Designing a minibinder against HutD

A serine in a surface loop stood out at this site on the HutD protein from Microbacteriaceae, because the N-terminal loop of a 73-residue minibinder gathered hydrogen bonds around it. The binder's strands covered the neighboring surface. Every structure and outcome here was a computed view of the interface, not a laboratory measurement.

Target sequence: MRLVRFDETPPTRWANGIGETVELWRTPSAGDFDVRLSIATVGSSAPFSLLPGVDRVLVALGVRGLELDVDGVRTVLGQYDGLAFAGESAVAAVGVSESAHDLNLMVRRGVGRPDLRVESVAGSSVPGADALAVILLDGDVRCDGRPLAFGDTCIGPGTLTGSGRVAVARTS

Starting binder: QDFEEGDSDPEYLEDYDVIAFVSKAKDLDGKVMYQVLVVDEDGKAISPPMIVSSEEEVQEAIQAVVDKYAKNN

This is the structural model for those sequences.
């Protein structure tokens, strides 16, 4: 198990100046990725990058949720709702009134399909062998005894203990 | 080939007090794609995100949005 601390990972500011991204994990570690996991922060309406050949799942983390436009169709996500879309889709955050985080899992088409779901931790649990990473969203959770803060990411196998919410990243 | 979130170029349109965000990519067949979003001064989108195939179509898409926006304001 490898632990990535969200607050110790420098964000990359977007070229358009609207937001920033903290990359939590990618494979391979250099060059074009097959799988990428990140938390973005968006402060106003902005288009998402076009990623031909990549499938995505986005999970809204802000308490007010997130309003998206996907190929001309407005979609309202509540907090912890997810949305799957193709990287070729025209997607934008729209109607953004305050800065909010969103969690993104990106998988190259042909490597697998992204699966990113919010799950509860109550007591002790071990994510399935197919889990690539676990991200703390809320609550008091430890991974292999190490306390997690928001956005902290456990890569590989680990035992979760405590009470809270995590996102679990998988590919199928 | 590195991926960056938010790789669009902003352009402020003084006559309308809006910002047009334009980004460019190539699809899997090597064809050029442009994405356009128009946003008002308050950070609210006044268009959907739009995919077009040329710089000429980008300008046409922006103009259509601002023409509609001017009629409604």
């Amino acid at each position: 198990m490898r632990l990535v601390r969200f607050d110790e990972t420098p964000p990359t500011r977007w070229a358009n100046g609207i937001g920033e991204t903290v990359e939590l994990w990618r494979t391979p570690s250099a060059g074009d990725f097959d799988v990428r996991l990140s938390i973005a922060t968006v402060g106003s309406s902005a288009p998402f990058s076009l990623l031909p050949g990549v499938d995505r799942v986005l999970v809204a983390l802000g308490v007010r949720g997130l309003e998206l436009d996907v190929d001309g169709v407005r979609t309202v996500l509540g907090q912890y709702d997810g949305l799957a879309f193709a990287g070729e889709s025209a997607v934008a955050a729209v109607g953004v009134s305050e800065s909010a985080h969103d969690l993104n899992l990106m998988v190259r088409r042909g490597v697998g399909r992204p699966d990113l779901r919010v799950e509860s931790v109550a007591g002790s649990s071990v994510p399935g062998a197919d889990a690539l990473a676990v991200i703390l969203l809320d609550g008091d959770v430890r991974c292999d005894g190490r306390p997690l803060a928001f956005g902290d990411t456990c890569i590989g196998p680990g035992t979760l203990t405590g009470s809270g919410r995590v996102a679990v990243a998988r590919t199928s | 080939q590195d991926f960056e979130e938010g790789d669009s170029d902003p352009e402020y349109l003084e006559d309308y007090d809006v910002i047009a965000f334009v980004s460019k990519a190539k699809d899997l067949d090597g064809k050029v794609m442009y994405q356009v979003l128009v946003v008002d001064e308050d950070g609210k989108a006044i268009s959907p995100p739009m995919i077009v195939s040329s710089e000429e179509e980008v300008q046409e898409a922006i103009q259509a949005v601002v023409d509609k926006y001017a009629k409604n304001n």

Each trial made swaps in the parent sequence, meaning the best binder so far, and only swaps that improved on it were carried forward.

In trial 1, the sequence containing G6->H and G43->R was predicted to bind more loosely. Binder G6 had hydrogen-bonded through its backbone to target A15, N16 and S49, and histidine lost those bonds. Binder R43 kept its bonds to target S45 and added contact with S44. The lost bonds suggested position 6 as the cause, though neither swap was tested alone.

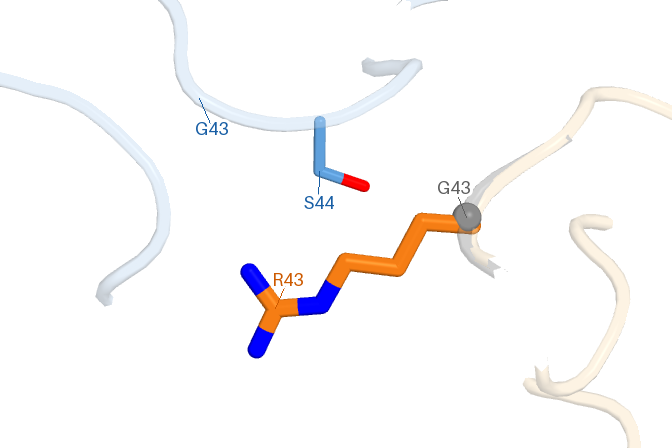
G43->R beside target G43 and S44, with the old side chain gray, the new one orange and target residues blue. In every panel, a dashed line is a polar contact in that particular model; a bond that most other predictions lack is treated as absent in the text.

Trial 2 carried E5->R and D7->G, and its modelled association was disfavored relative to the parent sequence. Binder R5 traded contact with target T21 for A46, P47, F48 and a salt bridge to D102, while G7 held target S49 through its backbone alone. Between them, binder G6 lost its backbone pairing with target A15 and N16, perhaps outweighing the gains.

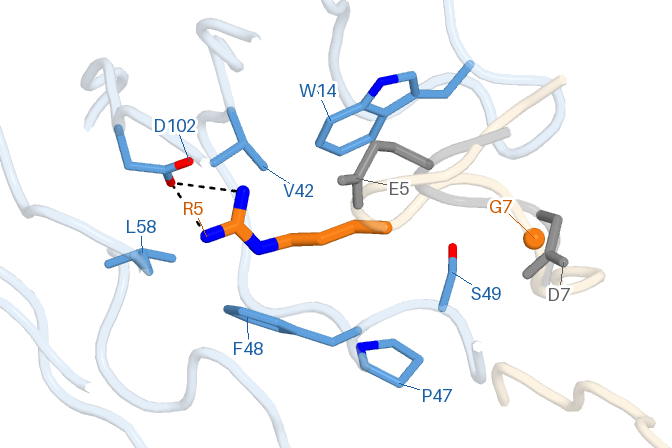
E5->R and D7->G with target W14, P47, F48, S49 and D102.

With Q1->M and K26->E in trial 3, the binder's predicted hold was about the same, and the parent sequence stayed. Position 1 lost a backbone hydrogen bond to target D32, and position 26 only grazed target P52 either way. Both appeared peripheral.

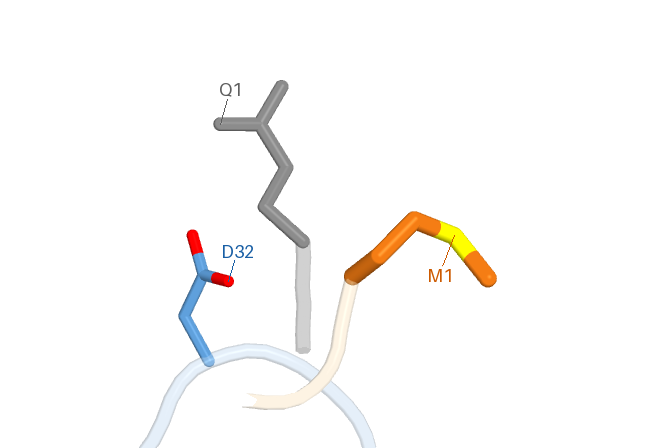
Q1->M beside target D32.

Trial 4 introduced S8->K and L28->V, and the computed outcome was a steep decline. Lysine lost the hydrogen bond from binder S8 to target N16, and the shorter valine kept target P52 but no longer reached G53. Either loss could have mattered.

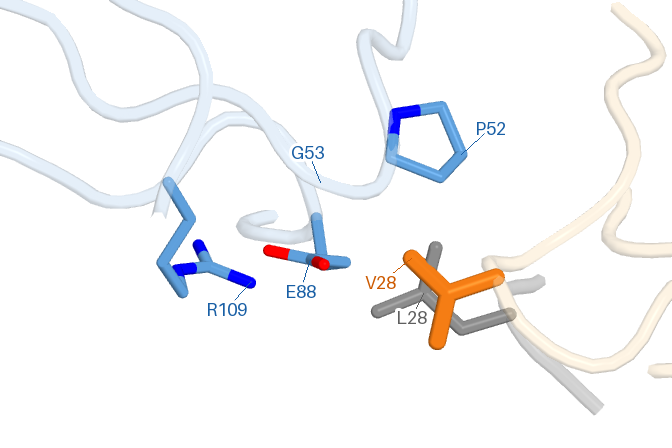
L28->V with target P52, G53, E88 and R109.

With A25->G and A45->V in trial 5, predicted recognition was far poorer than in the parent sequence. Binder A25 had rested on target L50, while A45 had touched target V94 and hydrogen-bonded to S45. The variant could not be placed reliably, so lost packing at 25 and crowding at 45 remained guesses.

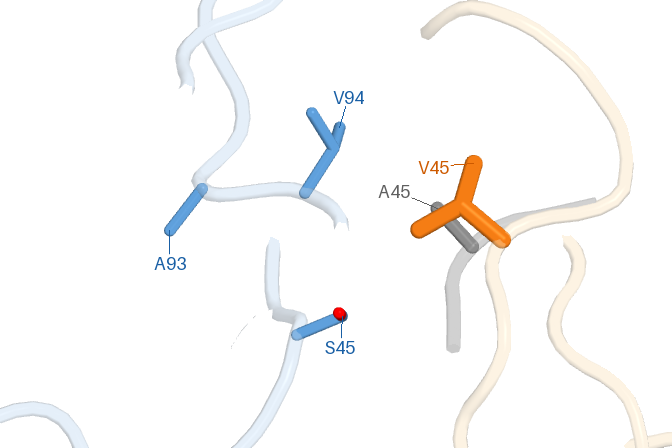
A45->V with target S45, A93 and V94.

In trial 6, the sequence containing G6->W and D7->L was expected to bind far more loosely. Tryptophan reached target W14, T21, P47 and F48 but gave up glycine's bonds to N16. Leucine could not replace aspartate's hydrogen bond to target S49, and binder F3 and E4 also let go of that serine. Added bulk apparently did not repay a disrupted polar network.

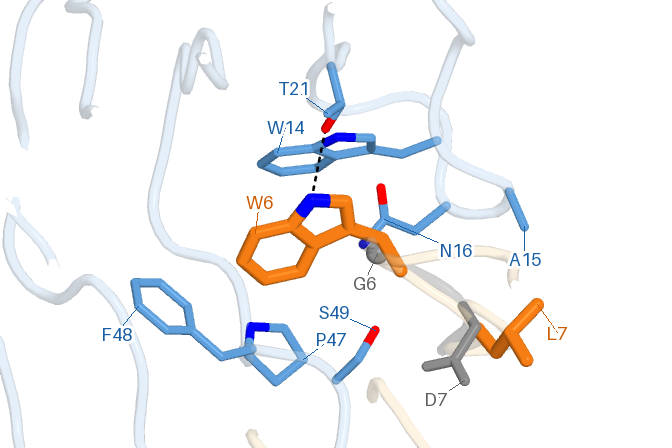
G6->W and D7->L with target W14, N16, T21, P47, F48 and S49.

For the binder carrying G6->E and A45->Q in trial 7, modelled association was strongly disfavored. No dependable arrangement emerged to show what became of the contacts with target A15, N16, S49, S45 and V94. Both swaps enlarged small residues whose backbones lay against the target, so crowding was plausible.

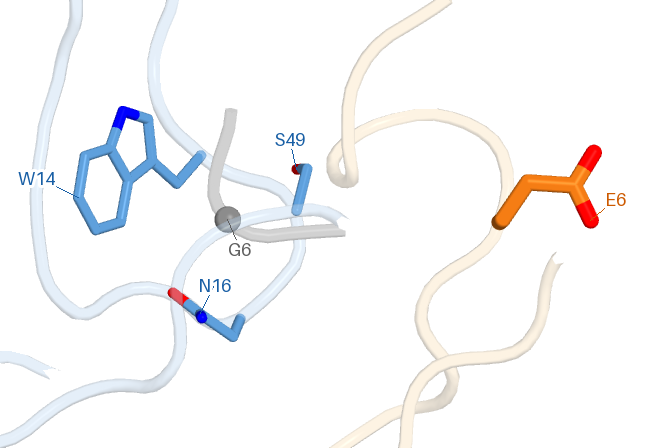
G6->E, laid onto the earlier design's pose, with target W14, N16 and S49.

With F3->Y and L28->Y in trial 8, the predicted hold was weaker. Binder F3 had nestled among target F33, R36, S49, L51 and M106, whereas tyrosine kept only F33 and L51. Binder Y28 lost target P52, and G6 lost some hydrogen bonding. The hydroxyl at position 3 may have suited its largely nonpolar pocket poorly.

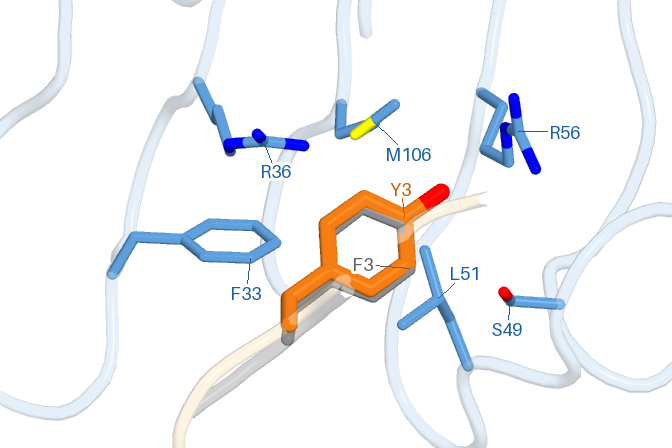
F3->Y with target F33, R36, S49, L51 and M106.

Trial 9 made the swaps M33->F and K44->Y, and predicted binding declined. Binder F33 added target P52 to its L50 contact, and Y44 reached target G95. However, binder Q35 lost its hydrogen bonds to the backbone of target F48 and V91, which may have been worth more than the new packing.

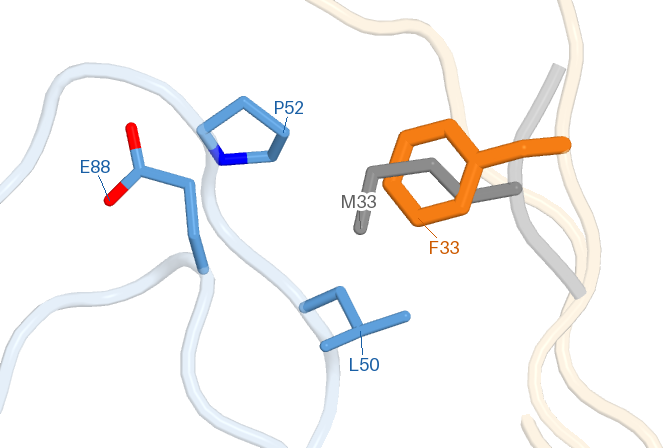
M33->F with target L50, P52 and E88.

With S23->N and K26->P in trial 10, computed recognition improved, and this variant became the parent sequence. Binder S23 had made no lasting contact, but the longer asparagine hydrogen-bonded to the backbone of target F48. Proline only brushed target P52, although binder A25 now settled against that residue and M33 reached target E88. The new bond, a stiffer backbone or both could have helped.

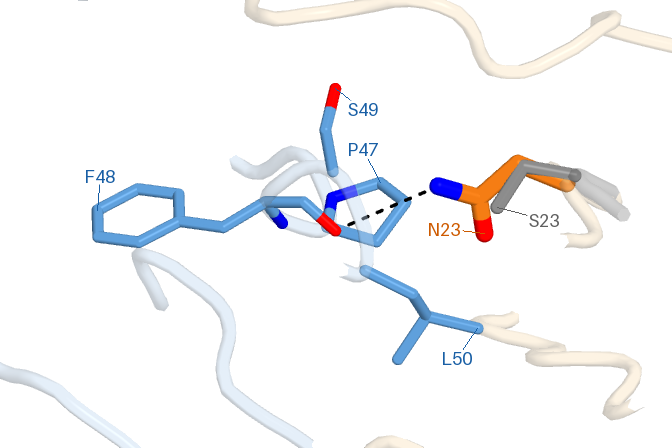
S23->N with target P47, F48, S49 and L50.

In trial 11, the sequence containing L37->I and G43->S was predicted to bind much more loosely. Binder L37 had covered target A46, P47 and A92, and binder G43 had paired with the backbone of target S45. Isoleucine branches nearer the backbone and serine restricts a turn more than glycine, but without a trustworthy complex neither explanation could be checked.

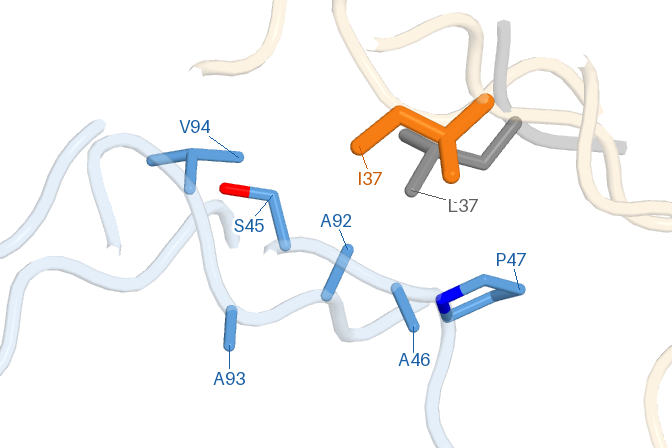
L37->I with target S45, A46, P47, A92 and V94.

For the binder carrying F3->L and L28->Y in trial 12, computed association was heavily disfavored. Leucine retained target F33 and L51 but lost the ring's packing against R36, S49 and M106. Binder Y28 added target G53, and E4 gained a salt bridge to target R36. An underfilled pocket was a reasonable inference, though Y28 had also been present in trial 8 and could have shared the blame.

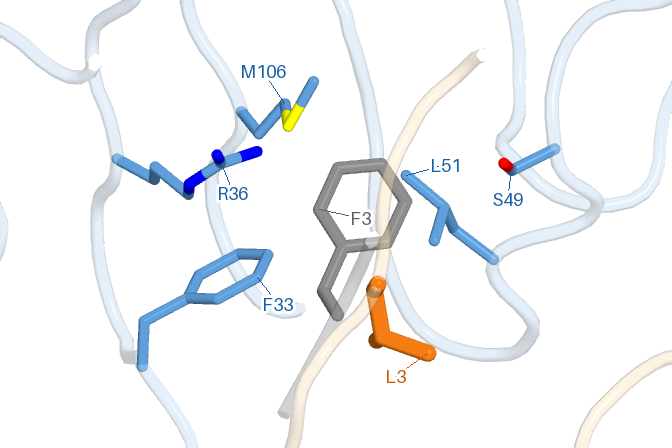
F3->L with target F33, R36, S49, L51 and M106.

With F3->R and N23->Y in trial 13, the expected hold was far weaker. The binder's placement was uncertain. Arginine presumably brought charge into the greasy pocket around target L51, while tyrosine removed the amide that had bonded to target F48.

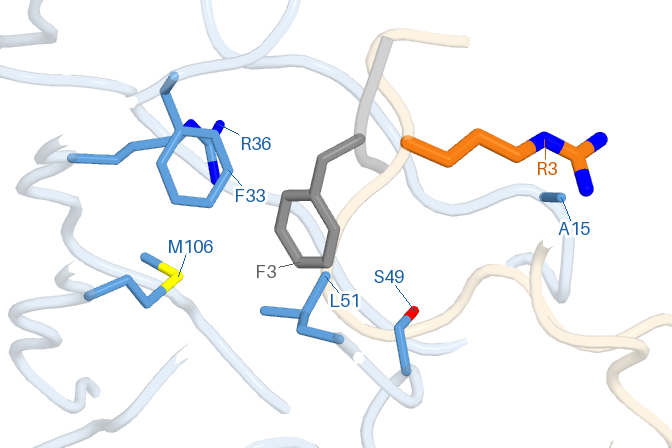
F3->R with target F33, R36, L51 and M106.

Trial 14 brought D7->E and F21->R, and modelled binding fell sharply. Binder D7 had hydrogen-bonded to target S49, and F21 had lain across target N16, I18 and P47. No convincing complex formed, but a longer acid might have overshot the serine, and arginine was an unlikely substitute for a nonpolar ring.

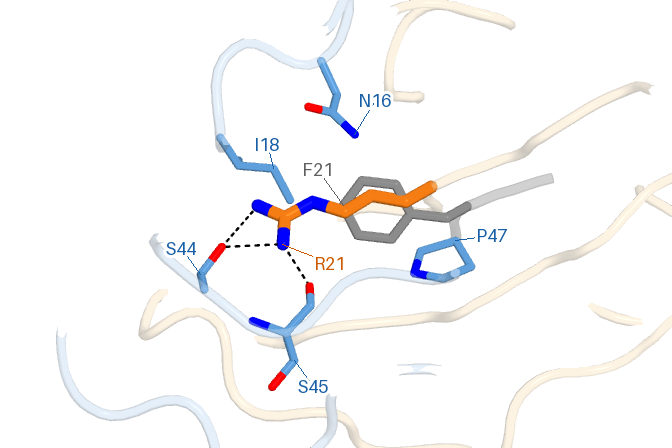
F21->R with target N16, I18, S45 and P47.

With V39->T and P48->Y in trial 15, predicted recognition was poorer. Threonine nearly lost valine's contact with target S45, while tyrosine leaned on target G72, which proline had only skimmed. These small shifts did not clearly explain the result.

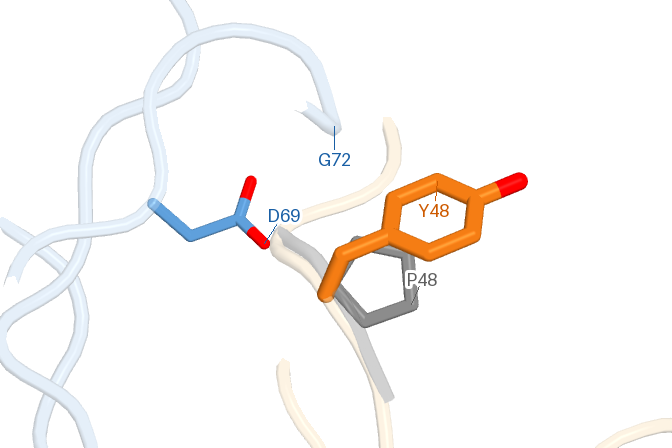
P48->Y with target D69 and G72.

In trial 16, the sequence containing L37->F and K44->E was predicted to bind more tightly, and it became the parent sequence. Phenylalanine kept leucine's contacts with target A46, P47 and A92 and extended to S45 and V94. Binder E44 made no stable contact, and V39 and G43 loosened their grip on target S45. Broader coverage by the ring seemed the likelier cause, although the charge reversal was not tested separately.

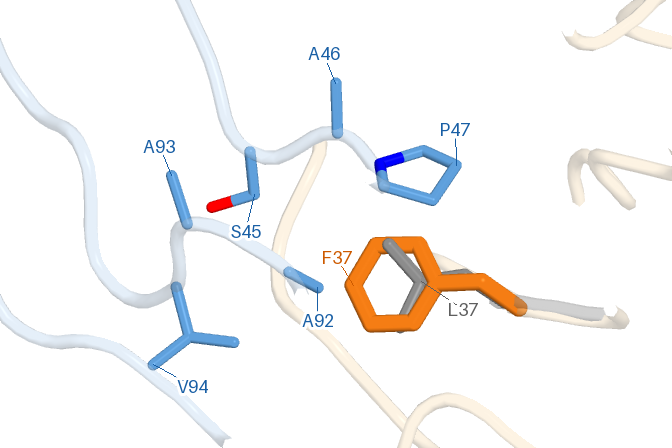
L37->F with target S45, A46, P47, A92 and V94.

For the binder carrying A45->K and P49->F in trial 17, modelled association was strongly disfavored. Lysine left target V94 for a salt bridge with D69, and phenylalanine touched the same target residues as proline had. Farther away, binder F3, A25 and M33 lost target F33, P52 and E88, respectively, suggesting that the added bulk had shifted the binder.

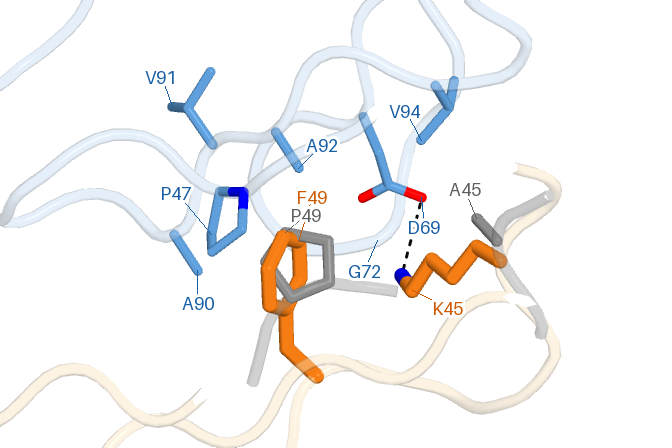
P49->F and A45->K with target D69, A90, V91, A92 and V94.

The best design came from trial 16 and carried S23->N, K26->P, L37->F and K44->E. Its predicted binding was far better than that of the starting binder, and its interface was modelled with confidence.

Final binder: QDFEEGDSDPEYLEDYDVIAFVNKAPDLDGKVMYQVFVVDEDGEAISPPMIVSSEEEVQEAIQAVVDKYAKNN

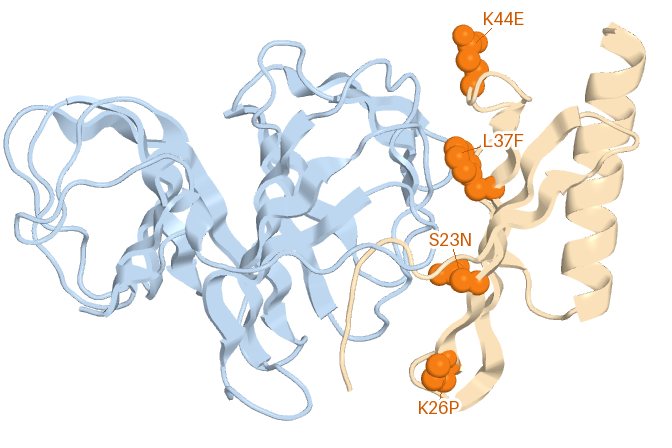
The whole final complex, with the target pale blue, the binder pale orange and side chains that differ from the start as orange spheres.

Because swaps came in pairs, the lessons for single positions remained inferences. The predictions favored phenylalanine at binder positions 3, 21 and 37, facing target F33, L51 and M106, then I18 and P47, then A46, A92 and V94. They favored modest nonpolar side chains at binder A25, L28 and M33 around target L50 and P52, and compact A45 and P49 against target A90 to V94. Binder N23 with P26 was also preferred, although the asparagine's hydrogen bond did not persist in the final model.

On the polar side, the predictions favored glycine at binder position 6 and short hydrogen-bonding side chains at 7 and 8, meeting target A15, N16 and S49, with binder Q35 reaching the backbone of target F48 and V91. They argued against enlarging binder G6 or A45, putting charge in place of F3 or F21, and gaining packing or salt bridges at the expense of these hydrogen bonds.